# Editing a nanobody against ComK

The surface this nanobody covers on competence protein ComK, from Macrococcus, is made mostly of strands and the loops between them. It offers tyrosines and aliphatic side chains next to exposed backbone and an arginine.

Target sequence: MQHFLGHEVVYIRRTNETQGQTEIAYYDGKVEWVDASPDFLLNHTLKMLNSSLTASRKSVKESLKFAQFTPVIIDASQNLVFFPLHPKDSYEMCYINNQHFLQAIDYEETIIYFTNGRSLSVKEKSAHILKQYNKALQATDFYSKMKKRFLQ

Starting nanobody: EVQLLESGGGEVQPGGSLRLSCAASGFTLRRSDTHWYRQAPGKQREWVSTIVISGTPLYASSVKGRFTISRDNAKNTLYLQMSSLRAEDTAVYYCAKQNHPFGGERTYDYWGQGTLVTVKP

The two are predicted to dock like this:
């Protein structure tokens, strides 16, 4: 079954329970596990839009001068952007869909709350998560404005 | 065993107010995230509000400023104070408990039976 990462996806993350399997969480509360990496799924989706993960990251890094934790833009005009919680190639890689993010609260572990009422426990602190979320917002704004310039 | 029992539903006029209650047993409210959801006829269940373990309230954008979630730890009861009610707030309201995913345990939901709120046109 082909898995494309659209608006209905809340997050994707690598899971240790099935070694290399990616957990896909949907807005309606459904969860799927697929035998492909998070980066493969992002790249697979981007290829359907005549792009690639490598090209998307390179463009964002050069335009916005992000050194690490580069947001992945699927379609900025549709606000479809995923931000990473971990560096590229991380064993526990997690990507969050920026449009579904609501808040992160620090307990013993940090809990991310989404706009569908679901939540996710992570090791990263809320300050780090908010920093990556803000980078995704910045990237979305930049590319939305750039697209408008080309369409004039 | 976890049980959740909603009450306080009824008919109200637009602009009116209503307070829903959810009596919880089998767990302690202050040690869990607890939620209100609603489901209008023919629609998917929709998140309304959450009170997290620390007591911080979270709201869906459609209800923020009009609804207030709270809990009474002594009575182990969750509340939803609804004000400025609109026709689109008509739904069956459910309280829910979600296991917190600490310690790697996967989360799953416990639901009440629901209480009907009708906002007359």
């Amino acid at each position: 079954m082909q898995h494309f990462l659209g608006h209905e996806v809340v997050y994707i993350r690598r899971t240790n329970e099935t070694q290399g399997q990616t957990e896909i969480a949907y807005y309606d509360g459904k969860v799927e596990w697929v035998d492909a990496s998070p980066d493969f799924l992002l790249n697979h989706t981007l290829k359907m839009l005549n792009s690639s993960l490598t090209a998307s990251r390179k463009s964002v890094k050069e335009s916005l001068k992000f050194a690490q934790f580069t947001p992945v833009i699927i379609d900025a005009s549709q606000n479809l952007v995923f931000f990473p919680l971990h560096p590229k190639d991380s064993y526990e890689m997690c990507y969050i869909n920026n449009q579904h993010f609501l808040q992160a609260i620090d307990y013993e572990e940090t809990i991310i709350y989404f706009t569908n009422g679901r939540s996710l426990s992570v090791k990263e602190k809320s300050a780090h998560i908010l920093k990556q979320y803000n980078k995704a917002l910045q990237a979305t704004d930049f590319y939305s404005k750039m697209k408008k310039r080309f369409l004039q | 065993e976890v049980q959740l029992l909603e009450s306080g539903g009824g008919e109200v006029q637009p602009g009116g107010s209503l307070r829903l209650s959810c009596a919880a047993s089998g767990f302690t409210l202050r040690r869990s995230d607890t939620h209100w959801y609603r489901q209008a006829p023919g629609k998917q269940r929709e998140w309304v509000s959450t009170i997290v373990i620390s007591g911080t309230p979270l709201y869906a954008s459609s209800v923020k400023g009009r609804f207030t979630i709270s809990r009474d730890n002594a009575k182990n009861t969750l509340y939803l104070q609804m004000s400025s009610l609109r026709a689109e707030d008509t739904a069956v309201y459910y309280c829910a408990k979600q296991n917190h995913p600490f310690g790697g345990e996967r989360t799953y939901d416990y639901w009440g039976q629901g209480t009907l709120v009708t906002v007359k046109p």

Numbering is sequential along each chain and follows no antibody scheme. Every structure and effect on binding here, however believable, is computed rather than measured.

At the start, the binder's CDR2 and framework W47 cover target L102, I105 and Y113. Binder D33 hydrogen-bonds to target Y113, and binder Y37 to the backbone of target N116. CDR3 lies over target I111, and its D109 forms a salt bridge with target R118. Each step edits the baseline, the best design so far, and edits carry forward only if the result ranks higher.

1. What do V52W and S54G do in CDR2? They are expected to reduce affinity greatly. Binder V52 rests on target I105 and Y113, whereas the tryptophan meets L102 and Y113, and the glycine gives up a faint touch on target Y107. The pose shifts, perhaps to accommodate the ring, and binder D33 trades its hydrogen bond to target Y113 for one to S119.

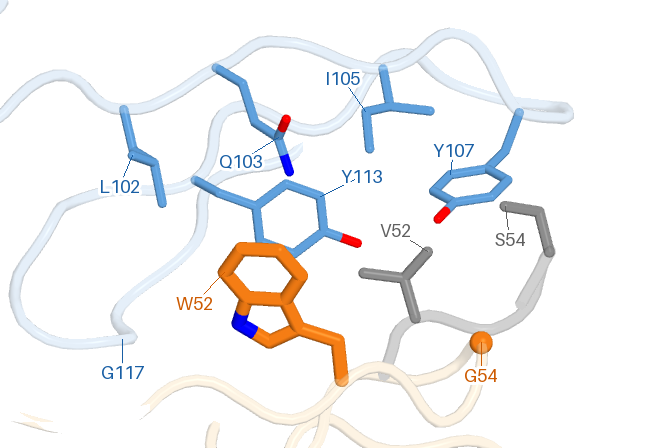
V52W and S54G near target L102, I105, Y107 and Y113, with old side chains gray, new ones orange and target residues blue. The close-ups each come from a single predicted structure, whose polar contacts are dashed; a bond that most other predictions lack is treated as absent in the text.

2. How does V52I fare alongside D109W in CDR3? The pair ranks lower. Isoleucine keeps target Y113 but loses I105 as the pose moves. Tryptophan lies against target R118 but cannot replace the salt bridge, a plausible cost.

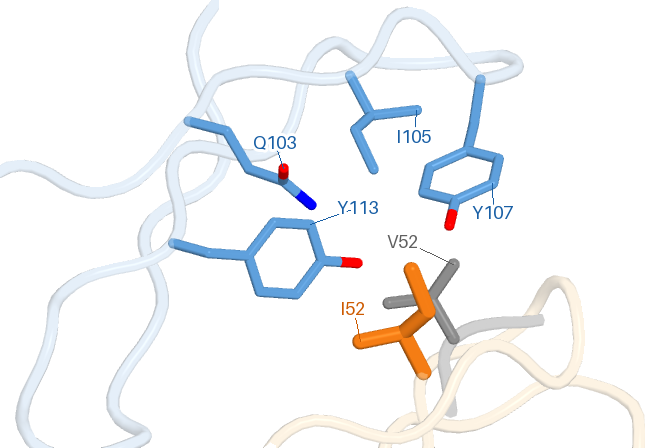
V52I near target I105, Y107 and Y113.

3. What about V52T, with H100T and E105R in CDR3? This design ranks higher and becomes the baseline. Threonine is about valine's size but carries a hydroxyl, so binder T52 stays on target Y113 while hydrogen-bonding to Y107. In the shifted pose, binder S54 also bonds to that tyrosine. Position 100 moves from target I111 to S119, and position 105 still has no stable partner. The new bonds may explain the gain, though no edit is tested alone.

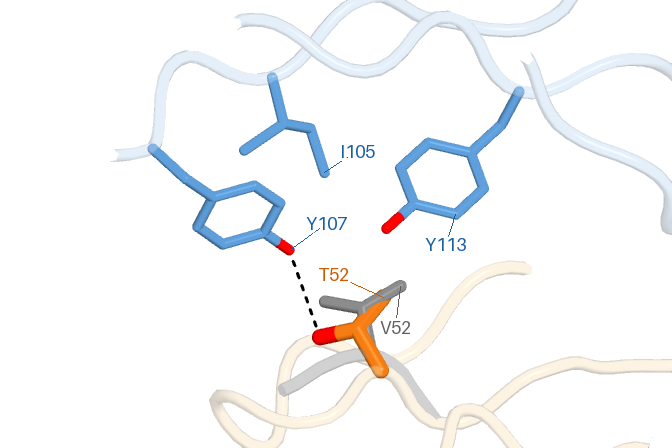
V52T beside target I105, Y107 and Y113.

4. What follows from T50F in CDR2, with F102R and D109N in CDR3? These edits are expected to reduce affinity. In the baseline, binder F102 sits in a largely hydrophobic patch that includes target Y11, A25 and V31. The variant docks differently, with the arginine paired to target E109 and binder F50 against target N116. The new salt bridge apparently fails to repay the loss of that patch and of the bridge to target R118.

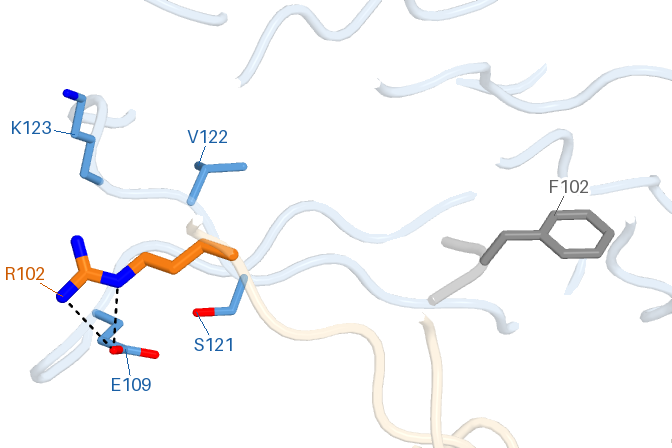
F102R near target E109, S121 and K123, with the old binder laid onto the new pose.

5. Where do D33L in CDR1, L58R in CDR2 and R105G leave the design? It ranks far lower, and no reliable pose emerges. Leucine cannot make the hydrogen bond from binder D33 to target Y113, and arginine brings charge where binder L58 meets target L102 and Y113. Either could be responsible.

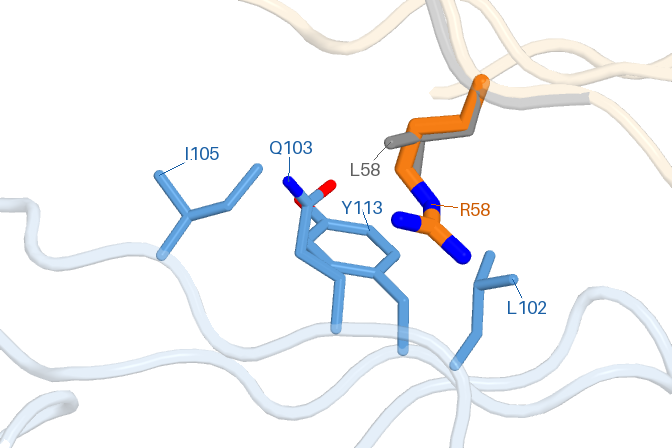
L58R near target L102, I105 and Y113, with the variant laid onto the earlier pose.

6. What happens with larger side chains, S54W in CDR2 and T100Q and G103Y in CDR3? A large drop in affinity is expected. Binder Y103 gains extensive contact around target Y11 and V31, with hydrogen bonds as well. Yet the pose shifts, position 54 loses its bond to target Y107, and position 100 leaves target S119. Added contact need not make a better design.

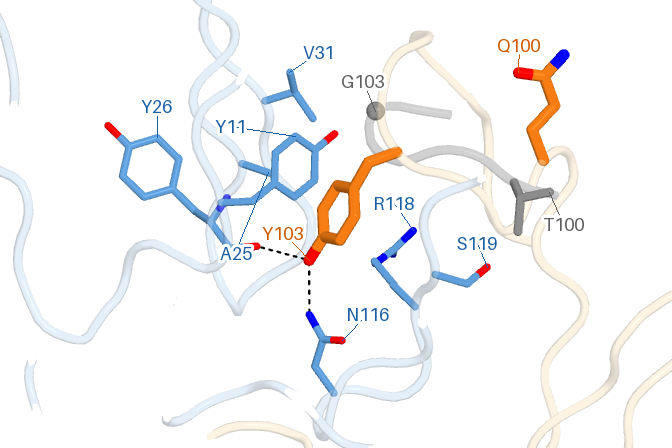
G103Y and T100Q near target Y11, V31, N116 and S119, with the old binder laid onto the new pose.

7. How does CDR2 respond to S54D and L58F? The variant ranks far below the baseline. Its placement is too uncertain for contacts to explain why, though a charge beside target Y107 or a bulkier ring against target L102 and Y113 might fit poorly.

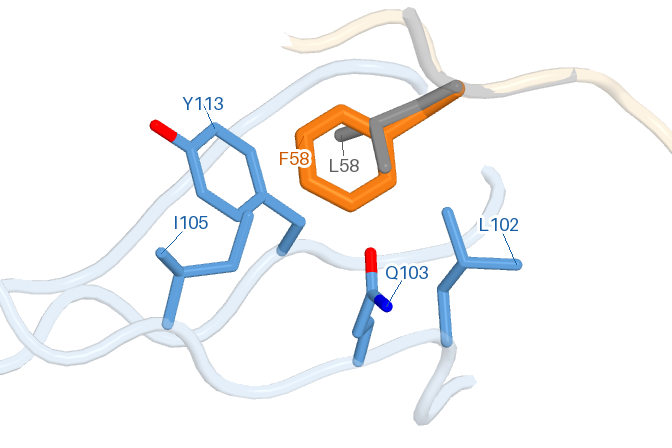
L58F near target L102, Q103 and Y113, with the variant laid onto the earlier pose.

8. And S54M with T56Y, in the same loop? Together they are expected to reduce affinity sharply. Tyrosine rests on target I105 as threonine does, while methionine touches target Y107 without serine's hydrogen bond. Binder L58 picks up target Q103, but binder T100 loses target S119, so the extra bulk seems to buy little.

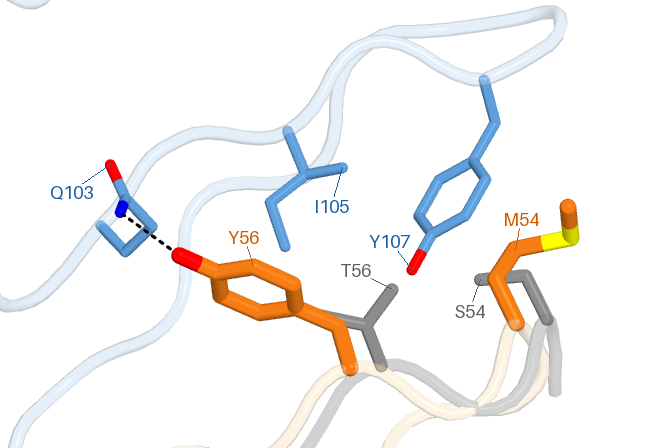
T56Y and S54M beside target Q103, I105 and Y107.

9. What do the aromatic edits Y59W in CDR2 and F102Y and R105Y in CDR3 bring? They rank much lower. The pose shifts and position 102 leaves the hydrophobic patch for target S121, possibly because the added hydroxyl suits the patch poorly. Binder Y105 reaches target E23, but binder W59 has no lasting contact and binder T100 comes off target S119.

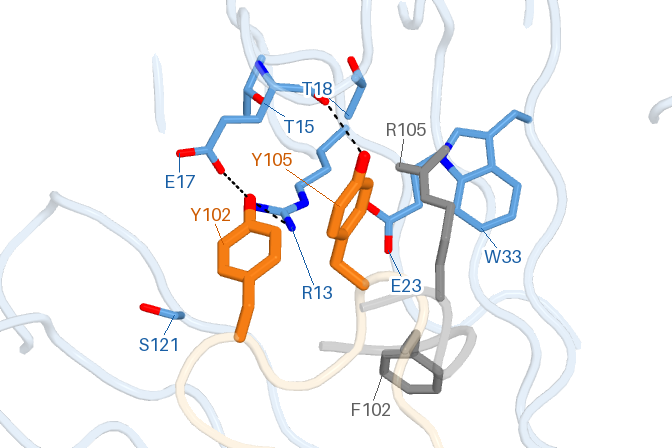
F102Y and R105Y near target R13, E23 and S121, with the old binder laid onto the new pose.

10. What is the effect of S54H, T56F and R105T? Predicted affinity falls steeply. As in step 8, a ring at position 56 keeps target I105, position 54 touches target Y107 without bonding, and binder T100 loses target S119. Position 105 has no steady partner before or after, which points tentatively to the CDR2 edits.

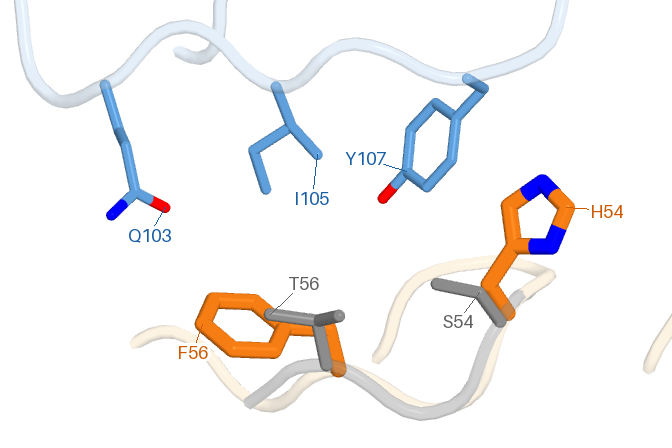
T56F and S54H beside target Q103, I105 and Y107.

11. How do H35N in CDR1 and T52Y compare with the baseline? They rank far lower, with no dependable pose. Binder H35 only grazes target G117, whereas binder T52 engages target Y107 and Y113. Crowding at position 52 is a reasonable guess, consistent with the earlier tryptophan and isoleucine variants.

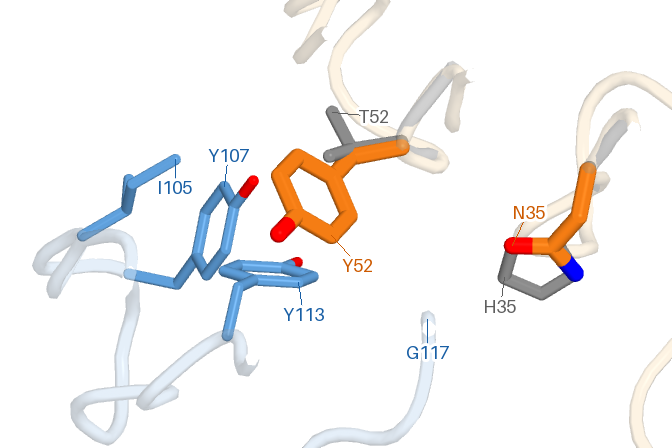
T52Y and H35N near target Y107, Y113 and G117, with the variant laid onto the earlier pose.

12. What if CDR3 takes F102V, R105I and D109E? The set is expected to reduce affinity greatly, and the binder's position is unresolved. Valine offers the hydrophobic patch less surface than phenylalanine. Glutamate keeps the charge that pairs with target R118, but its extra length may spoil the geometry.

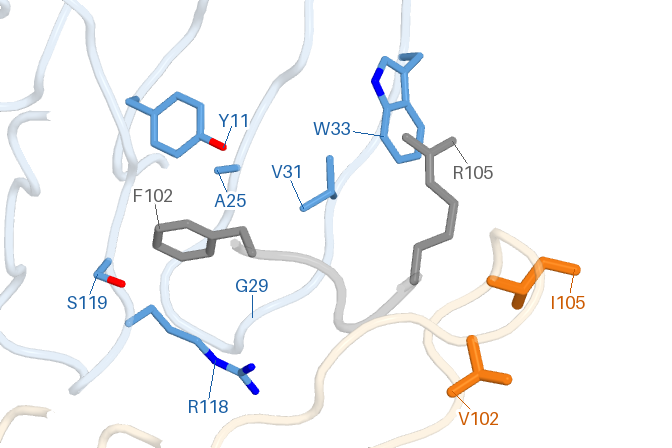
F102V and R105I near target Y11, V31 and R118, with the variant laid onto the earlier pose.

13. Where does H35S land when joined by Q98Y and T100S in CDR3? It ranks much lower, again without a trustworthy pose. Tyrosine might crowd target R118, where binder Q98 rests, and serine removes a methyl group beside target S119, but both ideas are conjecture.

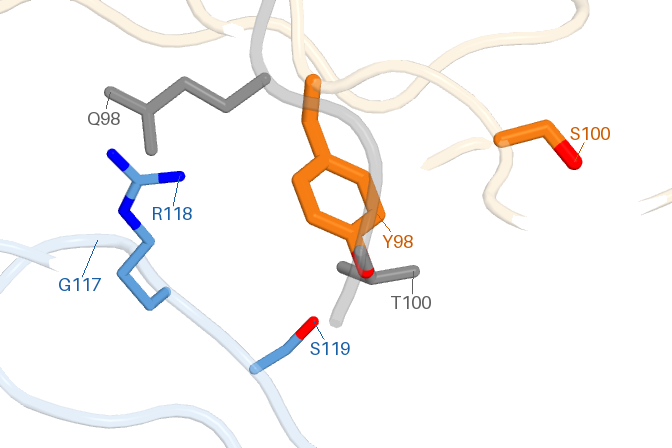
Q98Y and T100S near target G117, R118 and S119, with the variant laid onto the earlier pose.

14. What comes of S54V and T56F, plus P101H in CDR3? A large reduction in affinity is expected. Histidine spreads along target S119, L120 and S121, where proline only brushes S119, and phenylalanine adds target Q103. The losses probably weigh more: position 54's bond to target Y107, binder Y37's bond to target N116, binder T100's contact and the salt bridge to target R118.

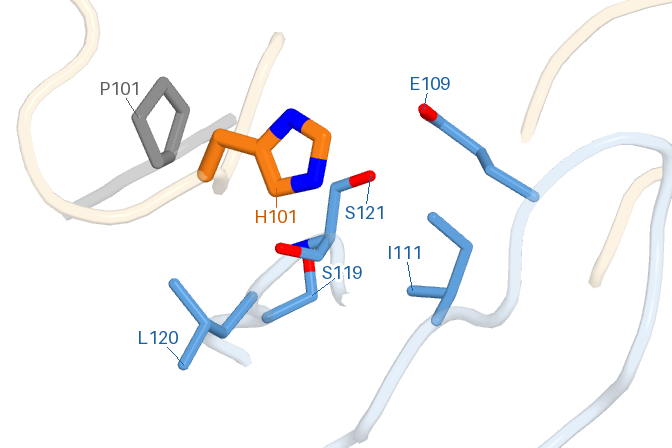
P101H beside target S119, L120 and S121.

15. How about D33W with Q98T? This pair ranks far lower and yields no clear placement. Tryptophan puts a large ring where a small carboxylate bonds to target Y113, and threonine shortens the side chain against target R118. Their shares of the loss cannot be separated.

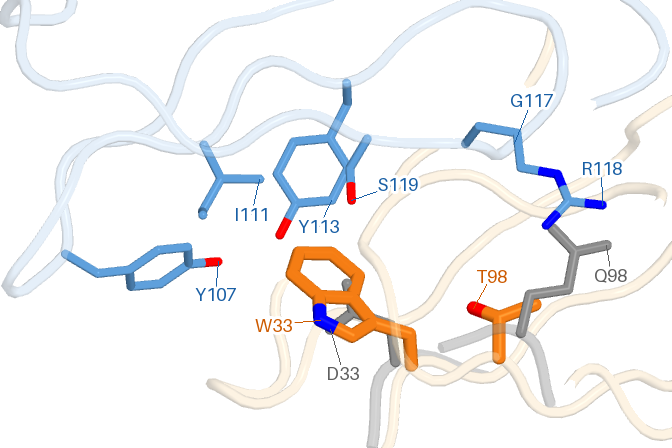
D33W and Q98T near target Y113 and R118, with the variant laid onto the earlier pose.

16. What do Q98I and G103R do in CDR3? They are expected to enhance affinity, and this design becomes the baseline. Isoleucine keeps glutamine's contact with target R118 and may suit its aliphatic stem. Position 103 goes from skimming target V31 to lying near target R13 and K123, like charges that do not explain a gain. In this design binder F102 is out of the hydrophobic patch and binder T100 hydrogen-bonds to target S119, so a rearranged loop may contribute.

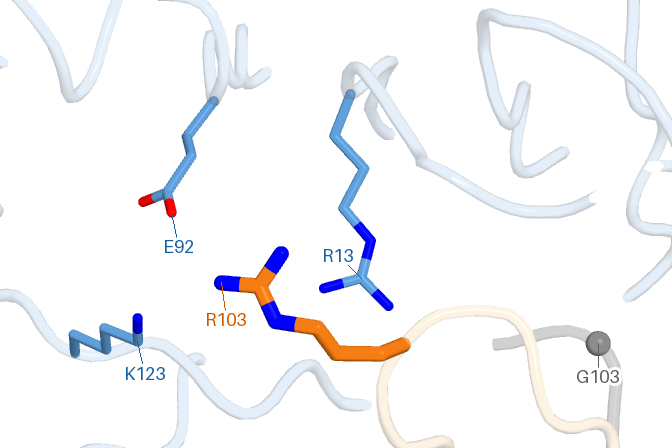
G103R near target R13, E92 and K123, with the old binder laid onto the new pose.

17. Do S54R and F102S change the picture? The design ranks about the same, so the baseline stays. Arginine lies against target Y107 without serine's hydrogen bond, suggesting that this bond is dispensable here. Binder F102 now only skims target R13 and E109, so it probably has little to lose.

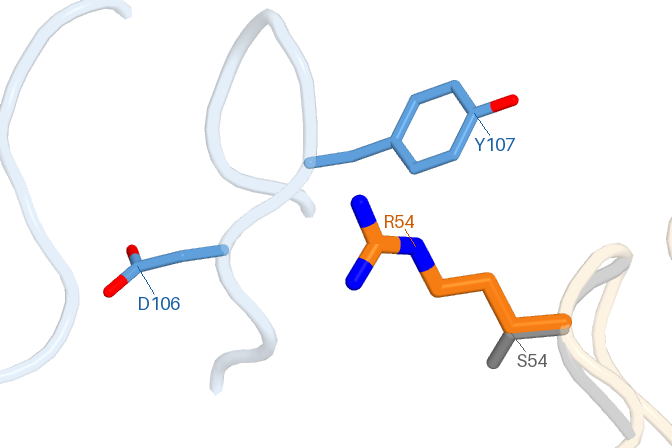
S54R beside target D106 and Y107.

18. What if S54R comes with I53P in CDR2 and P101A in CDR3? Expected affinity is essentially unchanged, and the edits are not kept. Arginine bonds to the backbone of target D106, while position 53 still only brushes target Y107. Alanine frees a backbone NH that proline lacks, and forms backbone hydrogen bonds with target S119 and S121. The contacts do not explain why these additions bring no gain.

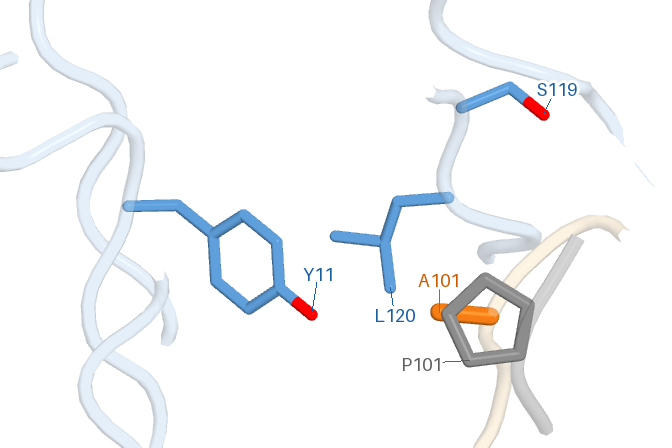
P101A near target Y11, S119 and L120.

The best design overall comes from step 16. It carries V52T, Q98I, H100T, G103R and E105R, ranks far higher than the start and has a confidently predicted interface.

Final nanobody: EVQLLESGGGEVQPGGSLRLSCAASGFTLRRSDTHWYRQAPGKQREWVSTITISGTPLYASSVKGRFTISRDNAKNTLYLQMSSLRAEDTAVYYCAKINTPFRGRRTYDYWGQGTLVTVKP

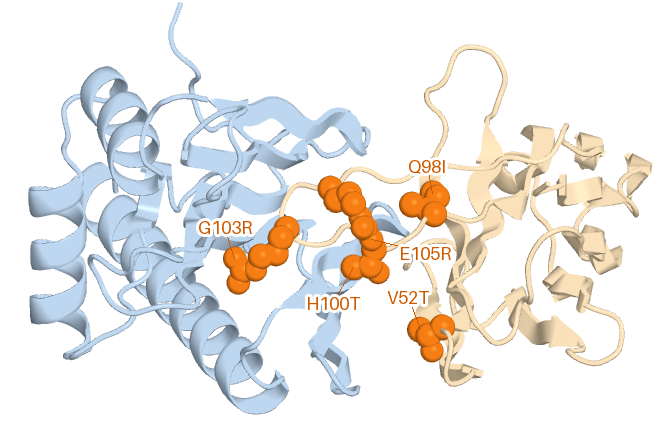
The final complex, with the target pale blue, the binder pale orange and side chains that differ from the start as orange spheres.

So what does ComK want from a binder? The predictions favor hydrophobic cover from binder W47 and L58 around target L102, with hydrogen bonds from binder D33 to target Y113 and from binder Y37 to the backbone of target N116. They favor small hydroxyl-bearing side chains at binder 52, against target Y107 and Y113, and at binder 100, against target S119. Target R118 is best served by an aliphatic residue at binder 98 and aspartate at 109. In the final setting, binder 54 accepts serine or arginine, and 102 need not be aromatic.

The predictions disfavor bulk at binder 52, aromatic rings at 56 combined with edits at 54, and replacement of binder D33, L58 or D109. Because every step combines edits, these preferences are inferred from patterns across the variants.